A minibinder against a PPM-type phosphatase domain from Chloroflexota

The surface covered by the binder takes in a strand near the target's N-terminus, the polar loop that follows it, a neighbouring strand and parts of the flanking helices. The target is a PPM-type phosphatase domain-containing protein from Chloroflexota, possibly represented here by a single domain, and the binder has 93 residues. All structures and outcomes are computed, so statements about binding describe the quality of a predicted interface, untested by experiment.

Target sequence: MEIVGATDLGQKRQRNEDSFRIIESEDCPSNIDGVLIVADGMGGHAAGDVASQIAVDTFVEEFAGPEIRDSEEILVTMGDVLKRANSLIYEAGRRNEGGSMGTTCTAAVISQGKIHVAHAGDSRGYLQRDQGLRQLTEDHSWVAQLAKEGHITSEQARVHPSRNVITRALGIENELVPDIITEELRAGDKVLLCSDGLHGLVEDGEINEVLDSTSIQEALFTLIQLANDKGGDDNITAVVAAIH

Starting binder: MLRKLDPFLRELAAFRRKHRGQAYSFIYEEKGEQFLTLKVKKPTEEAKREVAEVAERVRRLAEELERRGEIRIVRFELKIGDDEAFFELEIRE

Backbone model:
Amino acid sequence: MEIVGATDLGQKRQRNEDSFRIIESEDCPSNIDGVLIVADGMGGHAAGDVASQIAVDTFVEEFAGPEIRDSEEILVTMGDVLKRANSLIYEAGRRNEGGSMGTTCTAAVISQGKIHVAHAGDSRGYLQRDQGLRQLTEDHSWVAQLAKEGHITSEQARVHPSRNVITRALGIENELVPDIITEELRAGDKVLLCSDGLHGLVEDGEINEVLDSTSIQEALFTLIQLANDKGGDDNITAVVAAIH
Amino acid sequence: MLRKLDPFLRELAAFRRKHRGQAYSFIYEEKGEQFLTLKVKKPTEEAKREVAEVAERVRRLAEELERRGEIRIVRFELKIGDDEAFFELEIRE
Repeated sequence: MEIVGATDLGQKRQRNEDSFRIIESEDCPSNIDGVLIVADGMGGHAAGDVASQIAVDTFVEEFAGPEIRDSEEILVTMGDVLKRANSLIYEAGRRNEGGSMGTTCTAAVISQGKIHVAHAGDSRGYLQRDQGLRQLTEDHSWVAQLAKEGHITSEQARVHPSRNVITRALGIENELVPDIITEELRAGDKVLLCSDGLHGLVEDGEINEVLDSTSIQEALFTLIQLANDKGGDDNITAVVAAIH
Repeated sequence: MLRKLDPFLRELAAFRRKHRGQAYSFIYEEKGEQFLTLKVKKPTEEAKREVAEVAERVRRLAEELERRGEIRIVRFELKIGDDEAFFELEIRE
């Protein structure tokens, strides 16, 4: 399994408030093959930078040690970690004179032929298989809810005036209910986690074409370049795993 | 870890914008190592000098961070040619 991640400021932003982390199998518990995390921070005066960093650091603390021995414990641990990160960010936001801070978090643990995803916000996880791309996560956004209920199309959601309104994130409320998703993996699969700086500018068909036609290292750089060429409106972060 | 090099991200973005369609830069991580890279395709003589200048500023910051014990420099590579000019910094915690 190969894992690569990258982050870029974009063309418009003054600060990179995204964070990512990778844990390779050598640094994981023995039954875990890898960990991927993307967090997209929000809040004024660098509060989003702090929030996204807390999310990734809290997750790394739990999953970079020898202590998780049971794959069934993985799901419970991922949920508990996101809830703990939520509490830390919430408390940090209460001390922040500039107001609350928050972050999205999409985290994946790969173990024993499965991917486990814990998710809150509008960052995304994708699975690429057999030349097709499928979103694993559901966006926690107002427009995604409208599209799911049939009030607008997916194309209308992409350009909607309220497209940036999220409905769930770490640190905004005292309690967090993350989404937990498990899927079977196959040899040849690719997993992509990304912030909305990528998927808000690069359409799923373009993402799929790039992932299908190149190595994951070249794909990652191409996707970031595409987002910048399309305006680079936000910070751009992606992590890709190739399953062998 | 490479977040400590974030002060140069705006400069790298401005460089990339100046050399639109020919240049790209990233902070990336692979196999437990972290990288900062800048590349320019088919650089002008001015772009070659600019890559070298940015590389030297990045090297100095990285060396300062290493002296503080915050990173370990694994490799720094600078190559200037007619087809491509680039640098790459590889670090480890």

At the start, the binder's first strand pairs with the target's backbone at Gly5 and Thr7 and lays aromatic side chains against target Phe221. Its first helix runs along the loop, reaching target Asp8, Gln14, Asn16 and Ser19. Every substitution is made in the binder and judged against the working design, the best one so far.

Trial 1. R3Y and I27S together weaken the modelled interaction. Arg3, in the binder's helix, donates hydrogen bonds to target Ser19 and the backbone of Asn16, while Ile27, in its strand, pairs with and rests against target Thr7. The variant cannot be placed reliably on the target, so its contacts are unknown. Either the lost charge or the lost nonpolar bulk could be responsible.

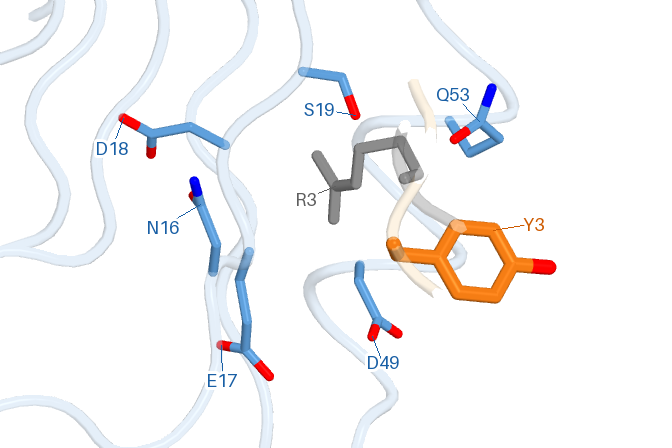
R3Y near target Asn16, Ser19 and Asp49, with the old side chain in gray, the new one in orange and target residues in blue, as in all the close-ups. The close-ups each come from a single predicted structure, whose polar contacts are dashed; the text counts only contacts that most of the models share.

Trial 2. With R3F and G32V, the modelled interaction gets weaker. Phenylalanine cannot supply the side-chain hydrogen bonds of Arg3, and valine restricts a binder loop where Gly32 only grazes target Glu24. No dependable binding arrangement emerges. An aromatic ring may be ill suited to the polar surroundings of position 3, though neither ring has been tested alone.

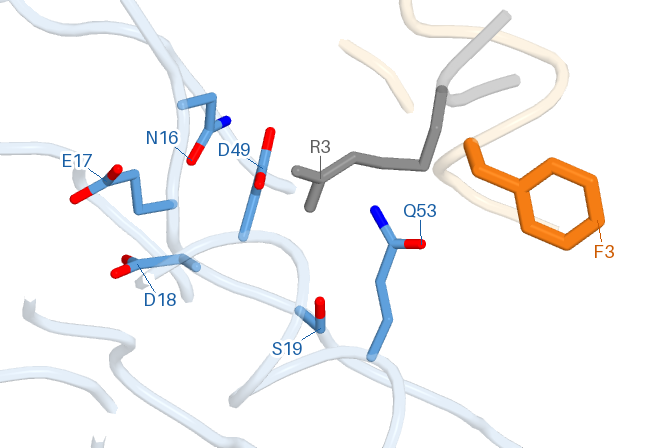
R3F beside target Asn16, Asp18, Ser19 and Asp49.

Trial 3. The helix substitutions D6S and R10H give a weaker modelled interaction. Binder Asp6 has no consistent partner, whereas Arg10 lies against target Gln14. The shorter histidine may fail to reach that residue, but the variant's position is too uncertain to tell, and the effects of the pair cannot be separated.

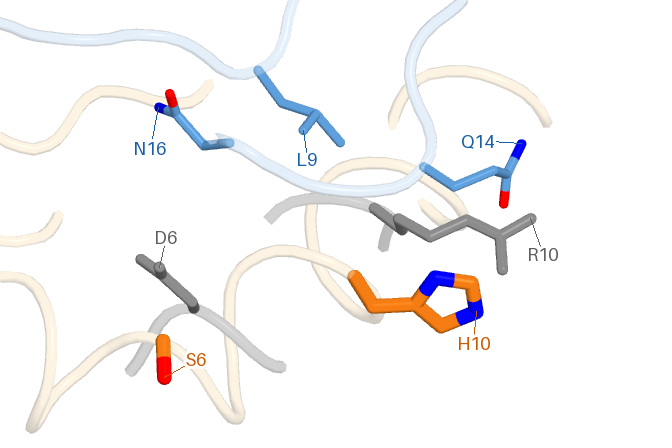
R10H and D6S, with target Leu9, Gln14 and Asn16.

Trial 4. E29A alone makes the modelled interaction weaker. Binder Glu29 pairs through its backbone with target Gly5 and lays its side chain on Phe20 and Ile22. With alanine, the prediction no longer settles on a convincing complex. Since alanine can still make backbone hydrogen bonds, the longer side chain probably helps hold the strand in place. The starting sequence remains the working design.

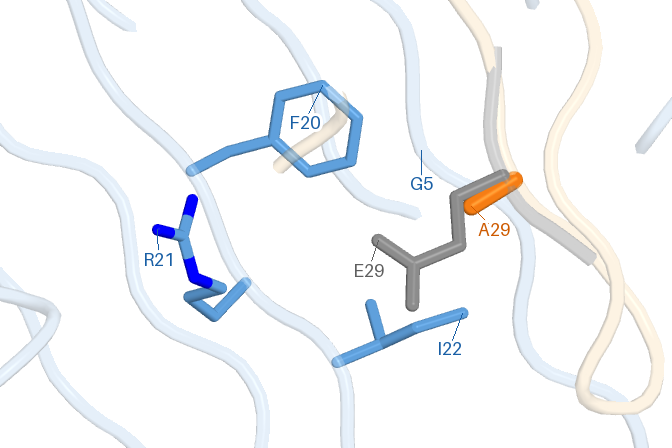
E29A next to target Gly5, Phe20 and Ile22.

Trial 5. When R3K is combined with I27M, the modelled interaction gets much stronger. Lys3 keeps the hydrogen bond to the backbone of target Asn16, gives up the one to Ser19, and gains both a hydrogen bond to the Asp18 backbone and a salt bridge with Asp49. Its compact charged tip appears to suit this cluster of oxygen atoms. Met27 preserves the strand pairing with target Thr7 without the isoleucine's packing, and binder Glu29 loses touch with Ile22. The lysine is the more visible explanation, but it is not isolated here. Both substitutions are carried forward.

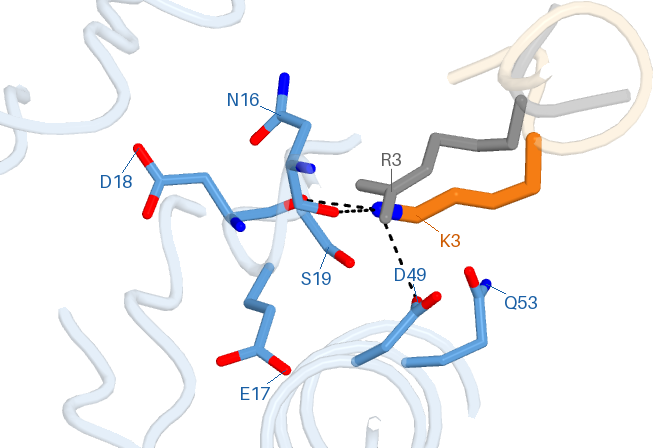
R3K among target Asn16, Asp18, Ser19 and Asp49.

Trial 6. L9Q strengthens the modelled interaction. The binder's Leu9 makes a nonpolar contact with the target's own Leu9, whereas the new glutamine lies against target Asn16 and hydrogen bonds to it. Binder Lys3 also settles against target Ser19 and Gln53. An amide partner for the polar loop plausibly seats the helix better, and Gln9 joins the working design.

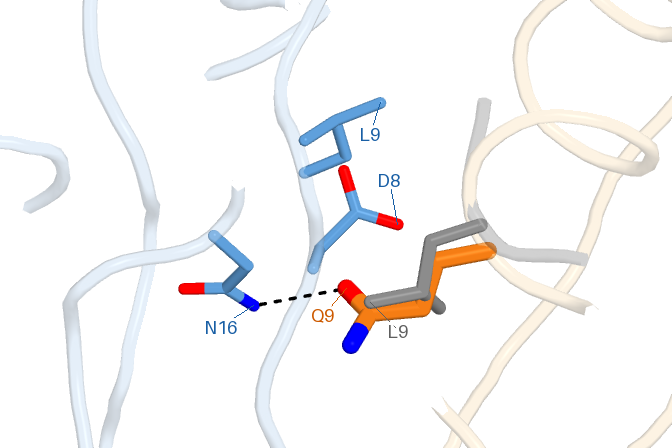
L9Q with target Asp8, Leu9 and Asn16.

Trial 7. The modelled interaction gets much weaker with F26V and Y28I, both in the binder's strand. Val26 still meets target Phe221 and adds Ile224, but Ile28 only brushes Val4, Gly5 and Ala6, where Tyr28 covers Ala6 and Phe221. In the helix, binder Gln9 trades its packing on target Asn16 for Asp8, Lys3 leaves Ser19, and Arg16 finds the backbone of Gly10. Short, branched side chains seem unable to cover this patch as the rings do.

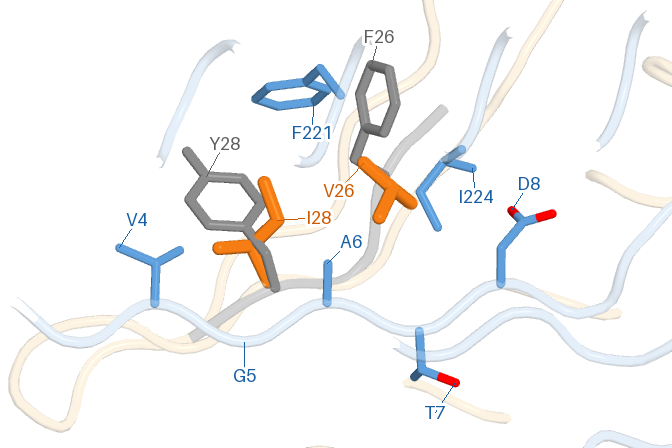
Y28I and F26V facing target Val4, Gly5, Ala6, Phe221 and Ile224.

Trial 8. M27R leaves the modelled interaction much weaker. Arg27 retains the backbone pairing with target Thr7 and adds side-chain packing on it. Elsewhere, binder Arg16 gains a hydrogen bond to the target's Gly10 backbone, and Glu30 comes to rest on Gln217. These contacts do not explain the decline, although a positive charge may be hard to accommodate at this position.

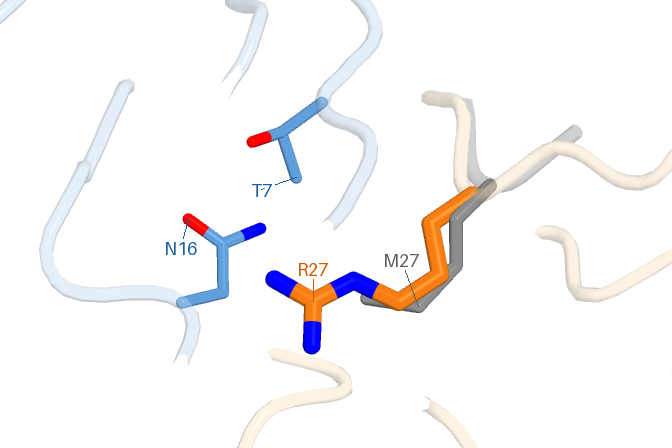
M27R beside target Thr7 and Asn16.

Trial 9. Pairing R16Q with F26I weakens the modelled interaction sharply. Binder Arg16 forms a salt bridge with target Asp8, while the neutral, shorter glutamine only skims Asp8, Gln11 and Asn228. Ile26 touches target Ala6 and Ile224 as well as Phe221, and binder Glu30 leans on Gln217. The lost salt bridge is a likely cost, but the lost ring may contribute too.

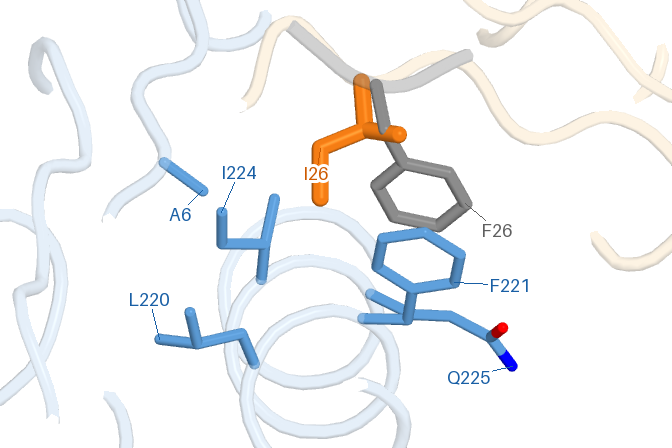
F26I against target Ala6, Phe221 and Ile224.

Trial 10. With F26V on its own, the modelled interaction gets weaker. Valine keeps the contact with target Phe221, though presumably over a smaller area than a ring, and binder Lys3 slips off target Ser19. The decline is less severe than in trial 7, which suggests that replacing Tyr28 carries an additional cost there.

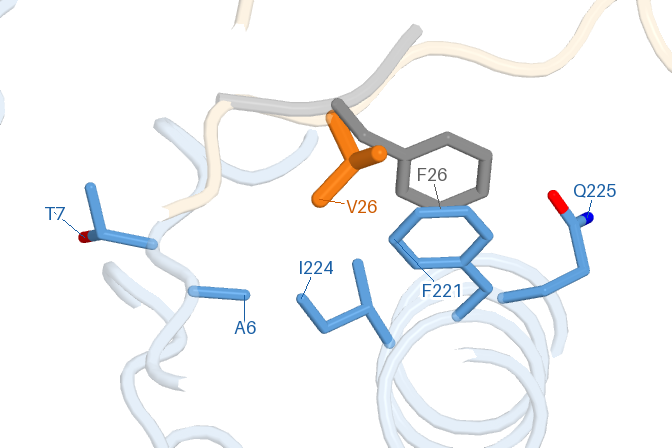
F26V near target Ala6, Phe221 and Ile224.

Trial 11. A weaker modelled interaction follows A13L. Ala13, in the binder's helix, sits at the fringe of target Leu9 and Gly10. Leucine extends to target Gln11, but binder Gln9 stops packing against Asn16. The extra bulk may nudge the helix away from a better fit on the loop.

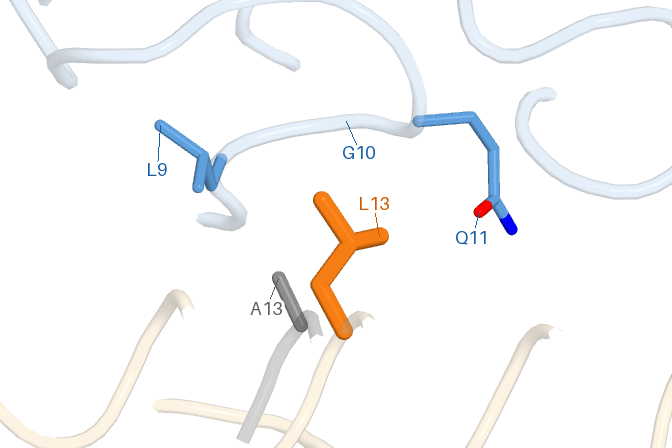
A13L alongside target Leu9, Gly10 and Gln11.

Trial 12. K3E with Q9A leaves the modelled interaction essentially unchanged. Glu3 gives up the lysine's contacts with target Asn16, Asp18, Ser19 and Asp49, but stays against Gln53 and forms a salt bridge with Arg21. Ala9 exchanges the glutamine's hold on target Asn16 for packing on Leu9. The close approach of binder Asp6 to target Asp49, both negative, also disappears. The new salt bridge and the eased repulsion may offset the losses. The working design keeps Lys3 and Gln9.

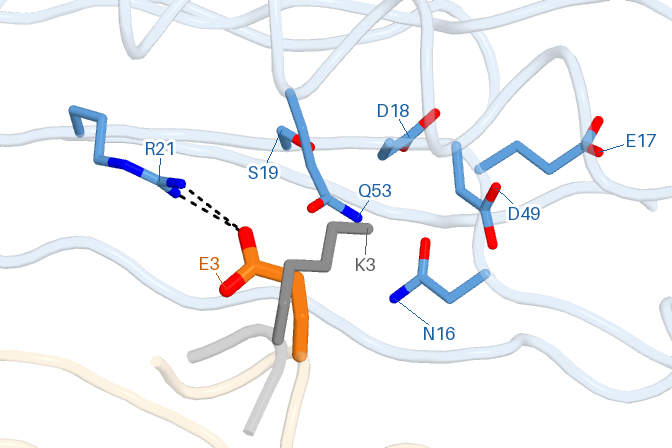
K3E amid target Asn16, Asp18, Arg21, Asp49 and Gln53.

Trial 13. Under K3N, the modelled interaction gets weaker. Asparagine makes only glancing contact with target Gln53, losing the lysine's backbone partners, its packing on Ser19 and its salt bridge with Asp49. Taken with trial 12, this suggests that position 3 benefits from a side chain with the length and charge to reach an oppositely charged partner.

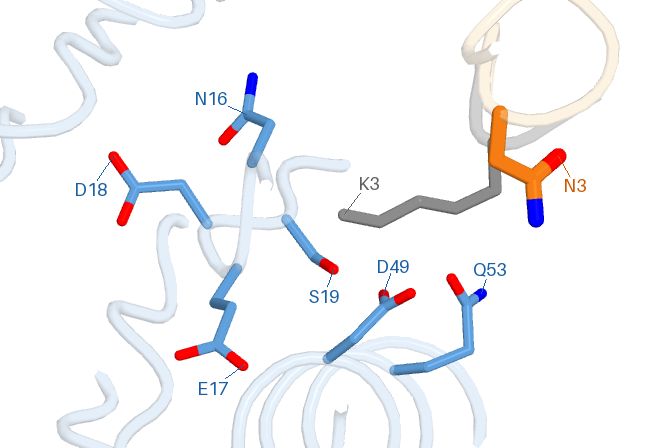
K3N with target Asn16, Asp18, Asp49 and Gln53.

Trial 14. M1I makes no appreciable difference to the modelled interaction. Neither methionine nor isoleucine holds a lasting contact with the target here, as might be expected at a loose chain end. Met1 is retained.

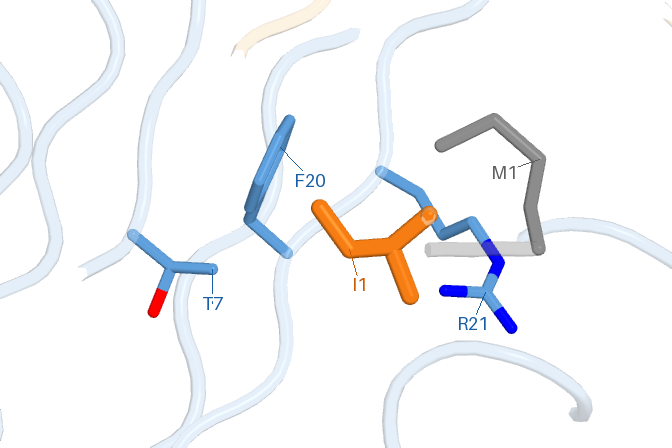
M1I in the vicinity of target Thr7, Phe20 and Arg21.

Trial 15. With F26H and E30H, the modelled interaction gets stronger. His26 keeps a flat ring against target Phe221. His30 preserves the glutamate's packing on target Val4 and hydrogen bond to Gln217, and also lies against Glu2 and hydrogen bonds to it. Replacing an acid with a hydrogen-bond donor near Glu2 is a plausible gain, although neither histidine is tested alone. Both are carried forward.

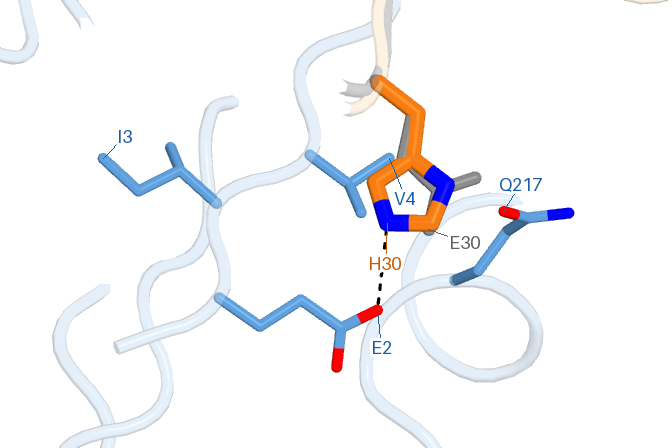
E30H beside target Glu2, Val4 and Gln217.

The best design overall carries R3K, L9Q, F26H, I27M and E30H. Its modelled interaction is much stronger than that of the starting binder, and its interface is predicted with confidence.

Final binder: MLKKLDPFQRELAAFRRKHRGQAYSHMYEHKGEQFLTLKVKKPTEEAKREVAEVAERVRRLAEELERRGEIRIVRFELKIGDDEAFFELEIRE

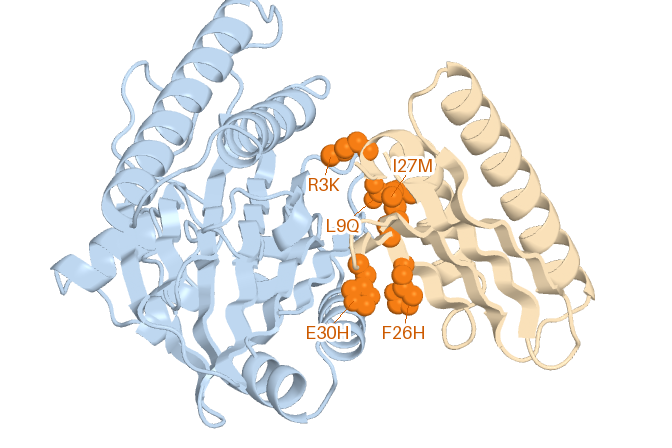
The whole final complex, with the target in pale blue, the binder in pale orange and the side chains that differ from the start as orange spheres.

On this target, the predictions favor a binder strand that pairs with Gly5 and Thr7 and covers the surface on either side. Binder positions 26 and 28 do best with rings against target Phe221, and position 29 with a side chain long enough to reach Phe20 and Ile22, as glutamate does. Uncharged methionine fits position 27, and histidine at 30 complements target Glu2 and Gln217.

Along the binder's helix, the predictions favor long polar side chains: Lys3 for target Asp49 and the nearby backbone, Gln9 for Asn16, Arg10 for Gln14 and Arg16 for Asp8. The support for the arginines comes only from paired substitutions, and Glu3 with Ala9 is a comparable alternative. The models argue against valine at 26, arginine at 27, alanine at 29, leucine at 13 and asparagine at 3, and less directly against isoleucine at 28 or an aromatic ring at 3. An added contact is not enough in itself, since several variants gain one and are still predicted to bind more weakly.